Engineer: The target is the ferric uptake regulation protein from Burkholderiales: MKKNAPDFQSLAEEQLRSSSLRTTDARIRVLATLLGARHALSHQDVQDKLVDMDRVTLYRALDGLTDAGLAHKISGDDRVFRYNAGVEETEAGHGHAHHHQHGHFKCTRCAKVFCIDNVDEKLFNTDMDSKQGNSSLTLRQQLQKILQSTLGKGFQSHEVELTIKGWCAECALQAK

The starting design is a 64-residue minibinder: SEARLNDEFKYNYMLLYSLIKKRRRGEPVEEEFERAYREFYERFGGLKEEYREVIEGLRREYYQ

Modelled complex:
């Protein structure tokens, strides 16, 4: 039922209180705006939603949230940085260094950037059992092999980013 | 263009702000700060009073 959307302000307050960052009204409002968005937002996108916020206050809030790991900055193909709330994977497995892998869908028509949650769990760690091969490799393992066969055995992967480019649903619909 | 101007303003602001943070950590960045400040002021200080006030405020913050 969408009539009672999640209370993003309360969620933002909770995240800030469990962080090392001092809680301010500006940080609550900016983080809540990021949490409520369906795609990553630029400085201007946030400013447009927080019309009464001073631009300097907004710059510093986004910088602080990013430094604290509550938001992360994403490069856009249009040379505009965008921010998504640092919603970590809900997956329990912390013992693996691959929890920093994020997927992004970048619309080549409207430039919106969407985050694809749990890419590592859904794509990289799923067995790709396709043959009678008994030792199926995860996608991550296959990519590591390609890396080493292409560039050399000394290369070590620490992070993998998945980027998908195309038209978002809205842009694809308008193409008709 | 306005979008390019806004991006340039933001870039310069964040550059100076990063230098203020470095100074607070004890790094010797005064020459770099003053150079960046002059460039920022020359580029934007005459365009709007809002810009000038923000830029001058950064310098006051640096020397606090």
């Amino acid at each position: 039922m969408k009539k009672n959307a999640p209370d993003f302000q309360s969620l933002a307050e909770e995240q800030l209180r469990s962080s090392s960052l001092r809680t301010t009204d500006a940080r609550i409002r900016v983080l809540a705006t990021l949490l409520g968005a369906r795609h990553a937002l630029s400085h201007q996108d946030v400013q447009d939603k927080l019309v009464d916020m001073d631009r300097v206050t907004l710059y510093r809030a986004l910088d602080g949230l990013t430094d604290a790991g509550l938001a992360h900055k994403i490069s856009g193909d249009d040379r505009v940085f965008r921010y998504n709330a640092g919603v970590e994977e809900t997956e329990a497995g912390h013992g693996h260094a691959h929890h920093h892998q994020h997927g992004h869908f970048k619309c080549t028509r409207c430039a919106k950037v969407f985050c694809i949650d749990n890419v590592d769990e859904k794509l990289f760690n799923t067995d790709m059992d396709s043959k009678q091969g008994n030792s199926s490799l995860t996608l991550r393992q296959q990519l590591q092999k390609i890396l080493q066969s292409t560039l050399g055995k000394g290369f070590q992967s620490h992070e993998v980013e998945l980027t998908i480019k195309g038209w978002c649903a809205e842009c694809a619909l308008q193409a008709k | 263009s306005e979008a390019r101007l806004n991006d340039e303003f933001k870039y310069n602001y964040m550059l100076l702000y990063s230098l203020i943070k470095k100074r607070r950590r004890g790094e010797p960045v005064e020459e770099e700060f003053e150079r960046a400040y002059r460039e920022f002021y020359e580029r934007f200080g005459g365009l709007k009073e809002e810009y000038r006030e923000v830029i001058e405020g950064l310098r006051r913050e640096y020397y606090q």

How does it sit?

Analyst: All the structures and binding effects here come from computation rather than measurement. The binder lies mainly against the target helix bearing Arg55, Val56, Tyr59, Arg60, Asp63 and Asp67. Its first helix supplies Phe9, Lys10, Tyr13, Met14, Tyr17 and Lys21, and its third adds Glu50, Val54 and Glu61.

Engineer: What does Glu61Ala do in the third helix?

Analyst: Predicted binding is reduced. Glu61 forms a salt bridge with the target's Arg60, which alanine cannot make. The candidate has no reliable pose, so blaming that loss is an inference.

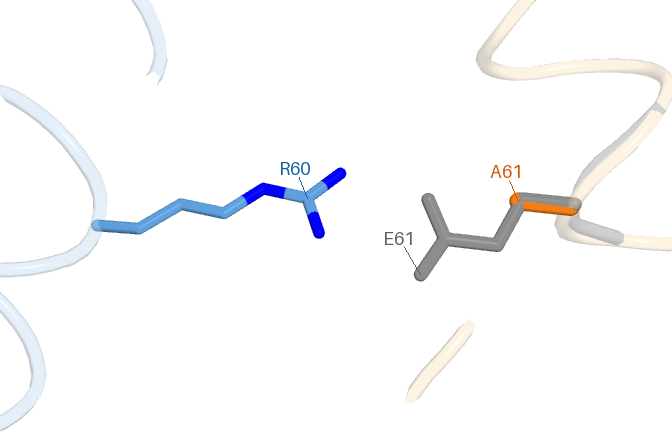
Glu61Ala laid onto the earlier pose near Arg60, with the old side chain gray, the new one orange and target residues blue. Dashes in these pictures mark polar contacts in a single prediction; the text follows the consensus of the predictions, so the two can differ.

Engineer: And Asn6Asp, in the first helix?

Analyst: Predicted binding is essentially unchanged. Asn6 only grazes the target's Gln44 and Arg55. Aspartate forms a salt bridge with Arg55, and the binder's Lys10 gains a hydrogen bond to the target's Tyr83, yet these bring no clear benefit. The starting design remains the running best.

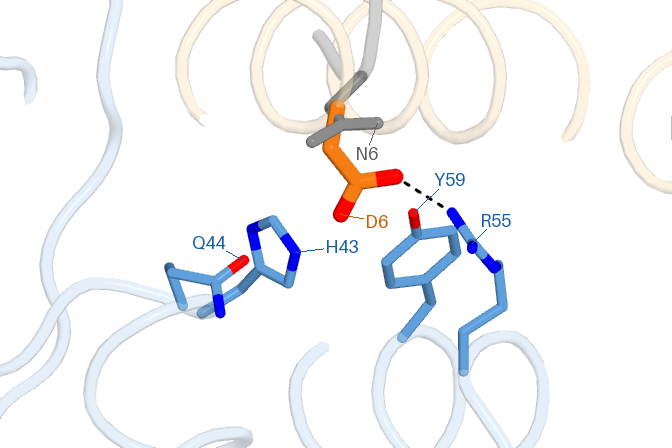
Asn6Asp with target residues His43, Gln44, Arg55 and Tyr59.

Engineer: What about Met14Phe?

Analyst: It is expected to reduce affinity. Met14 rests against the target's Tyr59 and Asp63. A rigid ring may fit poorly where a flexible chain lies, though the candidate's placement is uncertain.

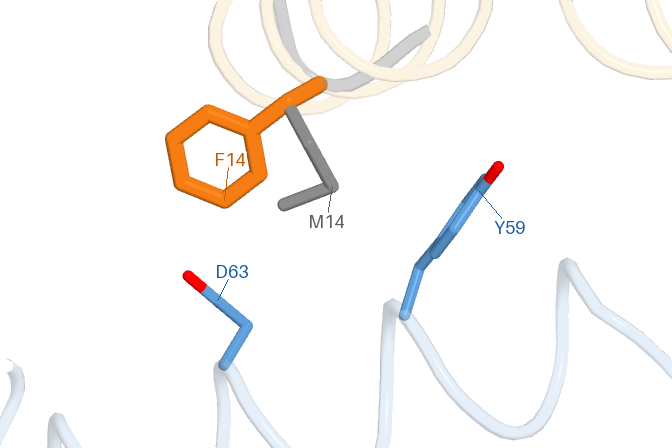
Met14Phe overlaid on the earlier pose, beside target Tyr59 and Asp63.

Engineer: How does Phe9Gly fare?

Analyst: Predicted binding is reduced, and no dependable pose emerges. Phe9 packs against the target's Tyr59. Glycine gives up that aromatic surface and may also loosen the helix.

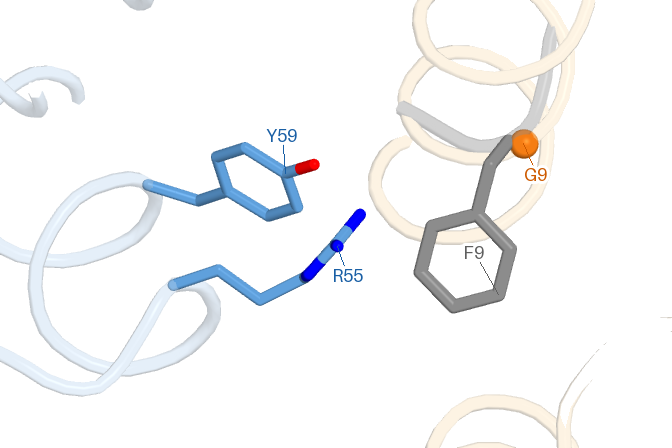
Phe9Gly overlaid on the earlier pose, beside target Arg55 and Tyr59.

Engineer: What happens with Lys21Glu?

Analyst: This mutation is expected to reduce affinity. Lys21 makes salt bridges with the target's Asp63 and Asp67. The new pose is uncertain, but glutamate would plausibly turn that attraction into repulsion.

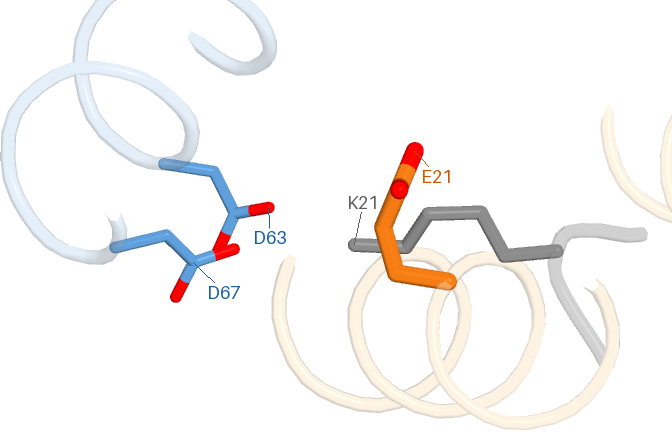
Lys21Glu with target Asp63 and Asp67.

Engineer: And Tyr13Leu?

Analyst: Predicted binding is reduced. Tyr13 lies against the target's Val56 and Tyr59 and hydrogen-bonds to Arg60. Leucine keeps hydrophobic character but lacks the ring and hydroxyl, which may be why the candidate finds no convincing pose.

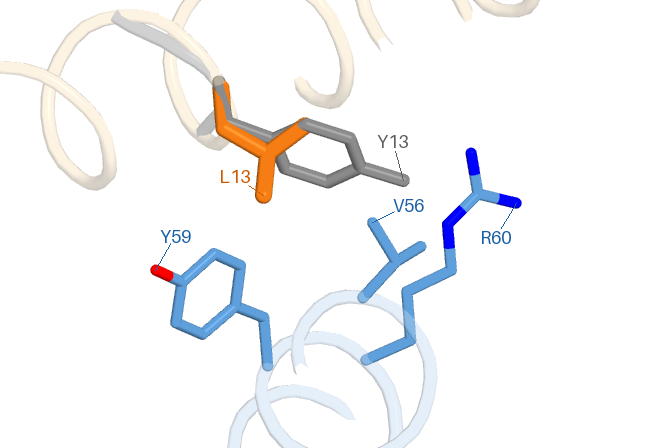
Tyr13Leu overlaid on the earlier pose, with target Val56, Tyr59 and Arg60.

Engineer: Back at position 6, what does Asn6Tyr do?

Analyst: It is expected to reduce affinity, with no trustworthy pose. Asparagine's faint contacts with the target's Gln44 and Arg55 explain little. Since the similarly sized aspartate is tolerated, tyrosine may simply be too bulky.

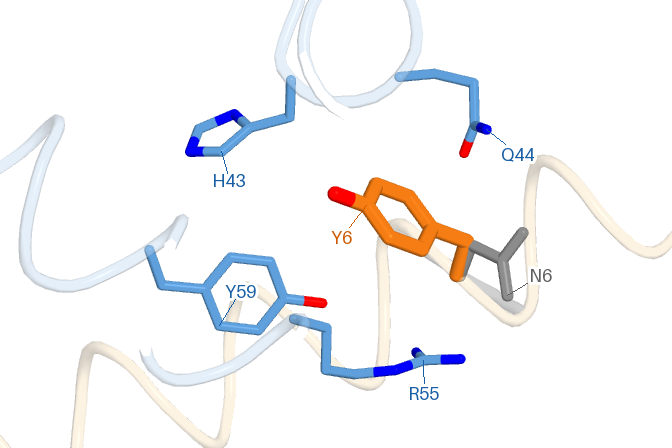
Asn6Tyr overlaid on the earlier pose, near target His43, Gln44, Arg55 and Tyr59.

Engineer: How about Tyr13Met?

Analyst: Predicted binding is reduced, and the placement is unresolved. Like leucine, methionine cannot reproduce tyrosine's flat surface or its hydrogen bond to the target's Arg60. Hydrophobicity alone seems insufficient, though these candidates don't separate the ring's role from the hydroxyl's.

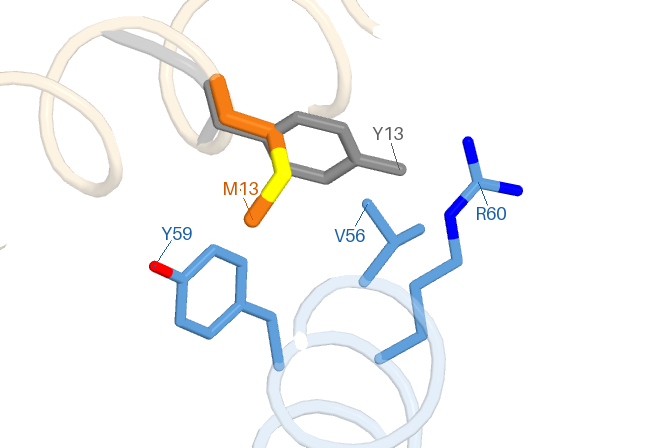
Tyr13Met overlaid on the earlier pose, with target Val56, Tyr59 and Arg60.

Engineer: What does Asp7Glu do?

Analyst: Predicted binding is improved. Asp7, in the first helix, has no consistent contact with the target. Glutamate hydrogen-bonds to the target's His43 and packs against both His43 and Val80, a strand residue. The charge is the same, so the extra reach probably accounts for the gain. This candidate becomes the running best.

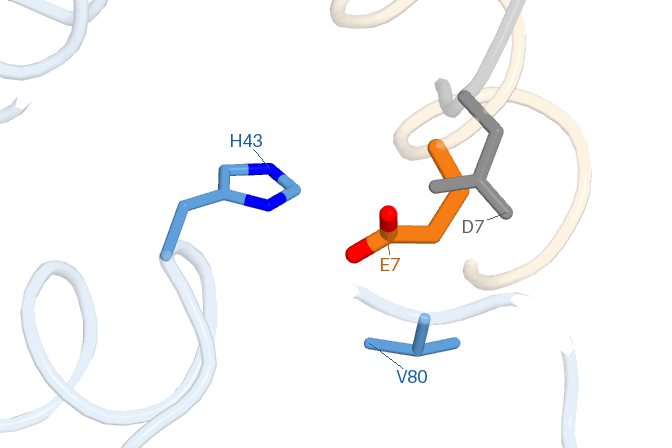
Asp7Glu with target His43 and Val80.

Engineer: With Glu7 in place, what about Asn6Asp?

Analyst: Predicted binding stays about the same. Asn6 brushes the target's His43, Gln44, Arg55 and Tyr59, while aspartate only skims Gln44. The earlier salt bridge to Arg55 does not reappear, and Asn6 stays.

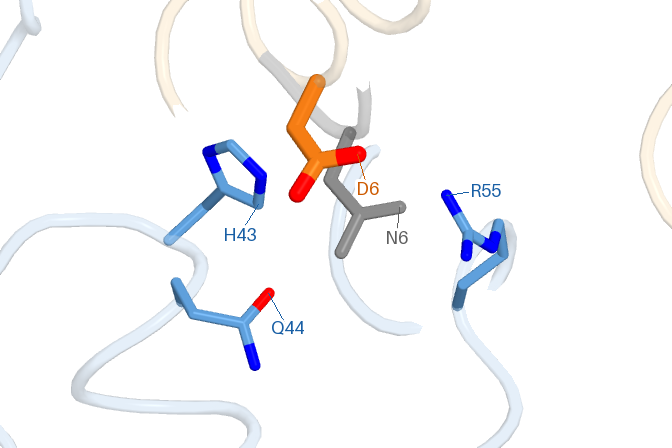
Asn6Asp with target His43, Gln44 and Arg55.

Engineer: And Met14Ser?

Analyst: Predicted binding is sharply reduced, without a reliable pose. Serine is probably too short and polar to replace methionine's packing on the target's Tyr59 and Asp63. Taken with phenylalanine, this suggests the site needs both length and flexibility.

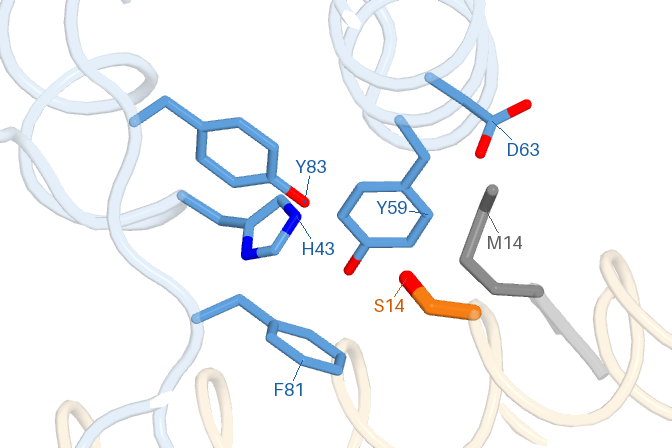
Met14Ser with target His43, Tyr59, Asp63, Phe81 and Tyr83.

Engineer: How does Tyr17His fare?

Analyst: It is expected to reduce affinity greatly. In the running best, Tyr17 packs against the target's Arg60 and Asp63. Histidine's smaller, more polar ring may cover them poorly, although its position is in doubt.

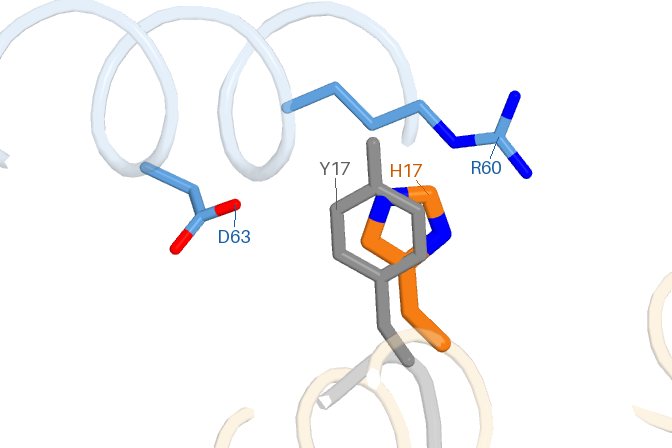
Tyr17His with target Arg60 and Asp63.

Engineer: And Tyr17Glu?

Analyst: Predicted binding is greatly reduced here too, with no settled pose. Glutamate could in principle pair with the target's Arg60, but Asp63 is also close. Both replacements lose tyrosine's broad ring, the likeliest shared cause.

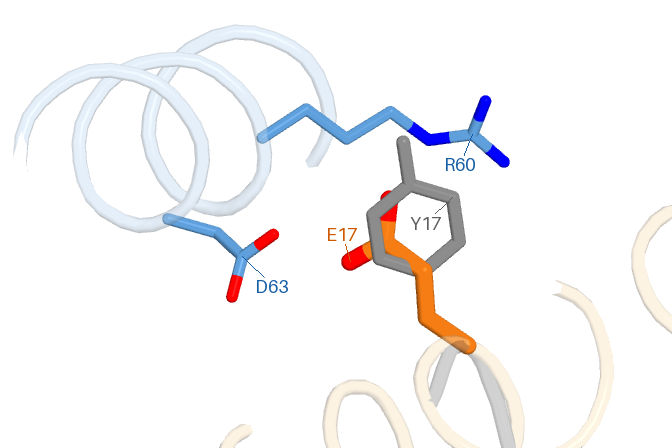
Tyr17Glu overlaid on the earlier pose, with target Arg60 and Asp63.

Engineer: What about Phe9Trp?

Analyst: A large reduction in affinity is expected. Phe9 now packs against the target's Arg55 as well as Tyr59. No credible pose shows where tryptophan goes, but with glycine also unfavorable, the space appears to suit a ring of phenylalanine's size.

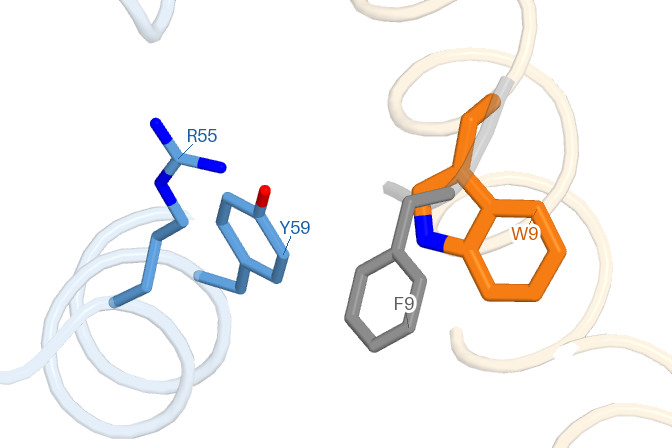
Phe9Trp with target Arg55 and Tyr59.

Engineer: What does Glu7Lys do?

Analyst: Predicted binding is strongly reduced, and the pose becomes uncertain. Lysine has length, but cannot accept a hydrogen bond as Glu7 may do from the target's His43, and its charge may be unwelcome near Arg79. Reach alone seems not to be enough.

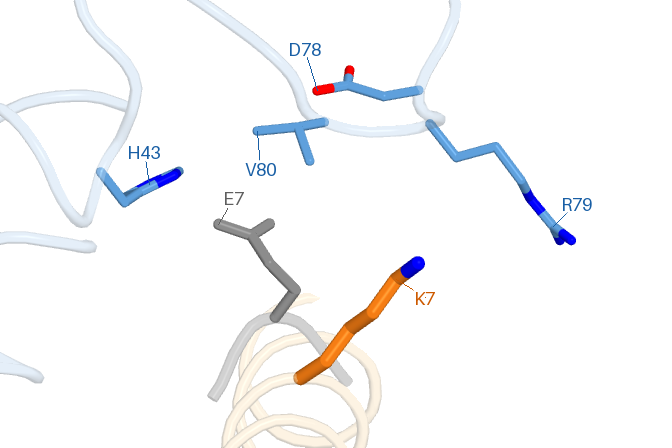
Glu7Lys with target His43, Asp78, Arg79 and Val80.

Engineer: In the third helix, how about Glu50Tyr?

Analyst: Predicted binding is greatly improved. Glu50 forms a salt bridge with the target's Arg55 in the starting design, but hardly meets it in the running best. Tyrosine hydrogen-bonds to the target's loop residue Asp54, and the binder's Lys10 gains a hydrogen bond to the target's His43. A neutral hydroxyl plausibly suits that aspartate better than another negative charge. This is the new running best, carrying Glu7 and Tyr50.

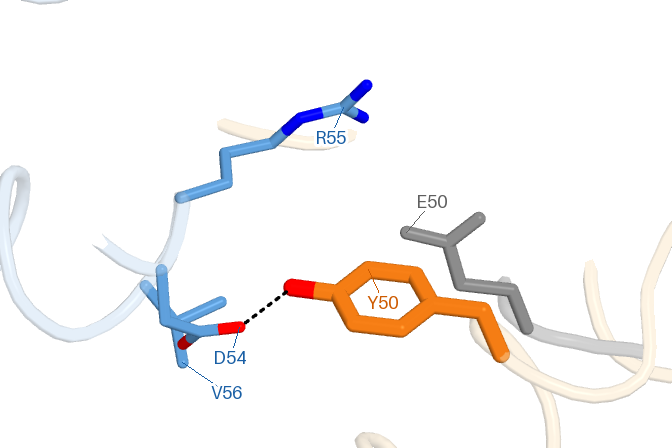
Glu50Tyr with target Asp54, Arg55 and Val56.

Engineer: And Lys10Gly?

Analyst: It is expected to enhance affinity. Lys10 hydrogen-bonds to the target's His43 and packs against His43 and Tyr59. Glycine gives up those side-chain contacts, but its backbone hydrogen-bonds to Tyr59. Nearby, the binder's Asn6 gains a hydrogen bond to the target's Gln44 and packs on Arg55, while Glu7 gains one to the target's Ser42. Removing the side chain may let the helix settle closer, outweighing glycine's usual cost to helix stability. The mutation is kept.

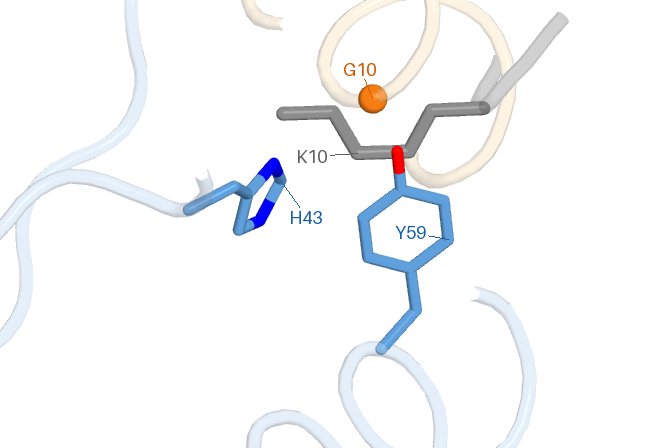
Lys10Gly with target His43 and Tyr59.

Engineer: Which design is best overall?

Analyst: The one combining Asp7Glu, Glu50Tyr and Lys10Gly: SEARLNEEFGYNYMLLYSLIKKRRRGEPVEEEFERAYREFYERFGGLKEYYREVIEGLRREYYQ

Its predicted binding is greatly improved over the start, and its interface is modelled with confidence.

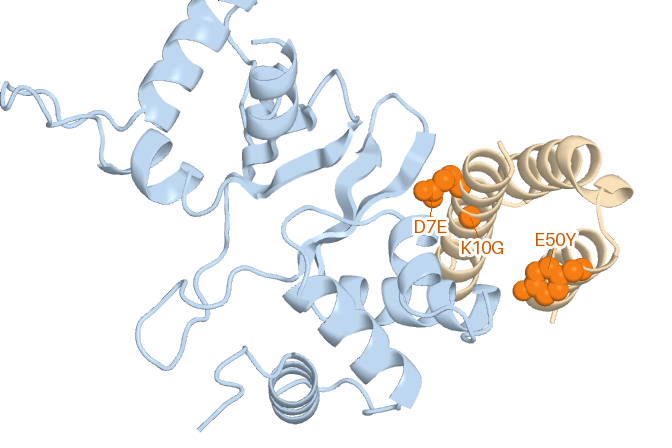
The whole final complex, with the target pale blue, the binder pale orange and side chains that differ from the start as orange spheres.

Engineer: So what does this target want from a binder?

Analyst: The predictions favor close-fitting packing around the target's Val56, Tyr59 and Arg60: phenylalanine at binder position 9, tyrosine at 13 and 17, and flexible methionine at 14. At 10 they favor glycine over lysine, with the backbone meeting Tyr59.

Around that center, they favor Lys21 facing the target's Asp63 and Asp67, and Glu61 facing its Arg60. The binder's Tyr50 bonds to the target's Asp54 and lies against Arg55. Position 7 prefers glutamate, which in the final model bonds to the target's Ser42 and the backbone of Gln44 and packs on Val80, despite the like charge of Asp45 nearby. The binder's Arg4, Tyr11 and Val54 also make contact, but no candidate tests them.

The predictions disfavor reversing the charge at 7 or 21, removing it at 61, adding bulk at 6 or 9, shrinking 9 or 14, placing a rigid ring at 14, and giving up the tyrosines at 13 and 17.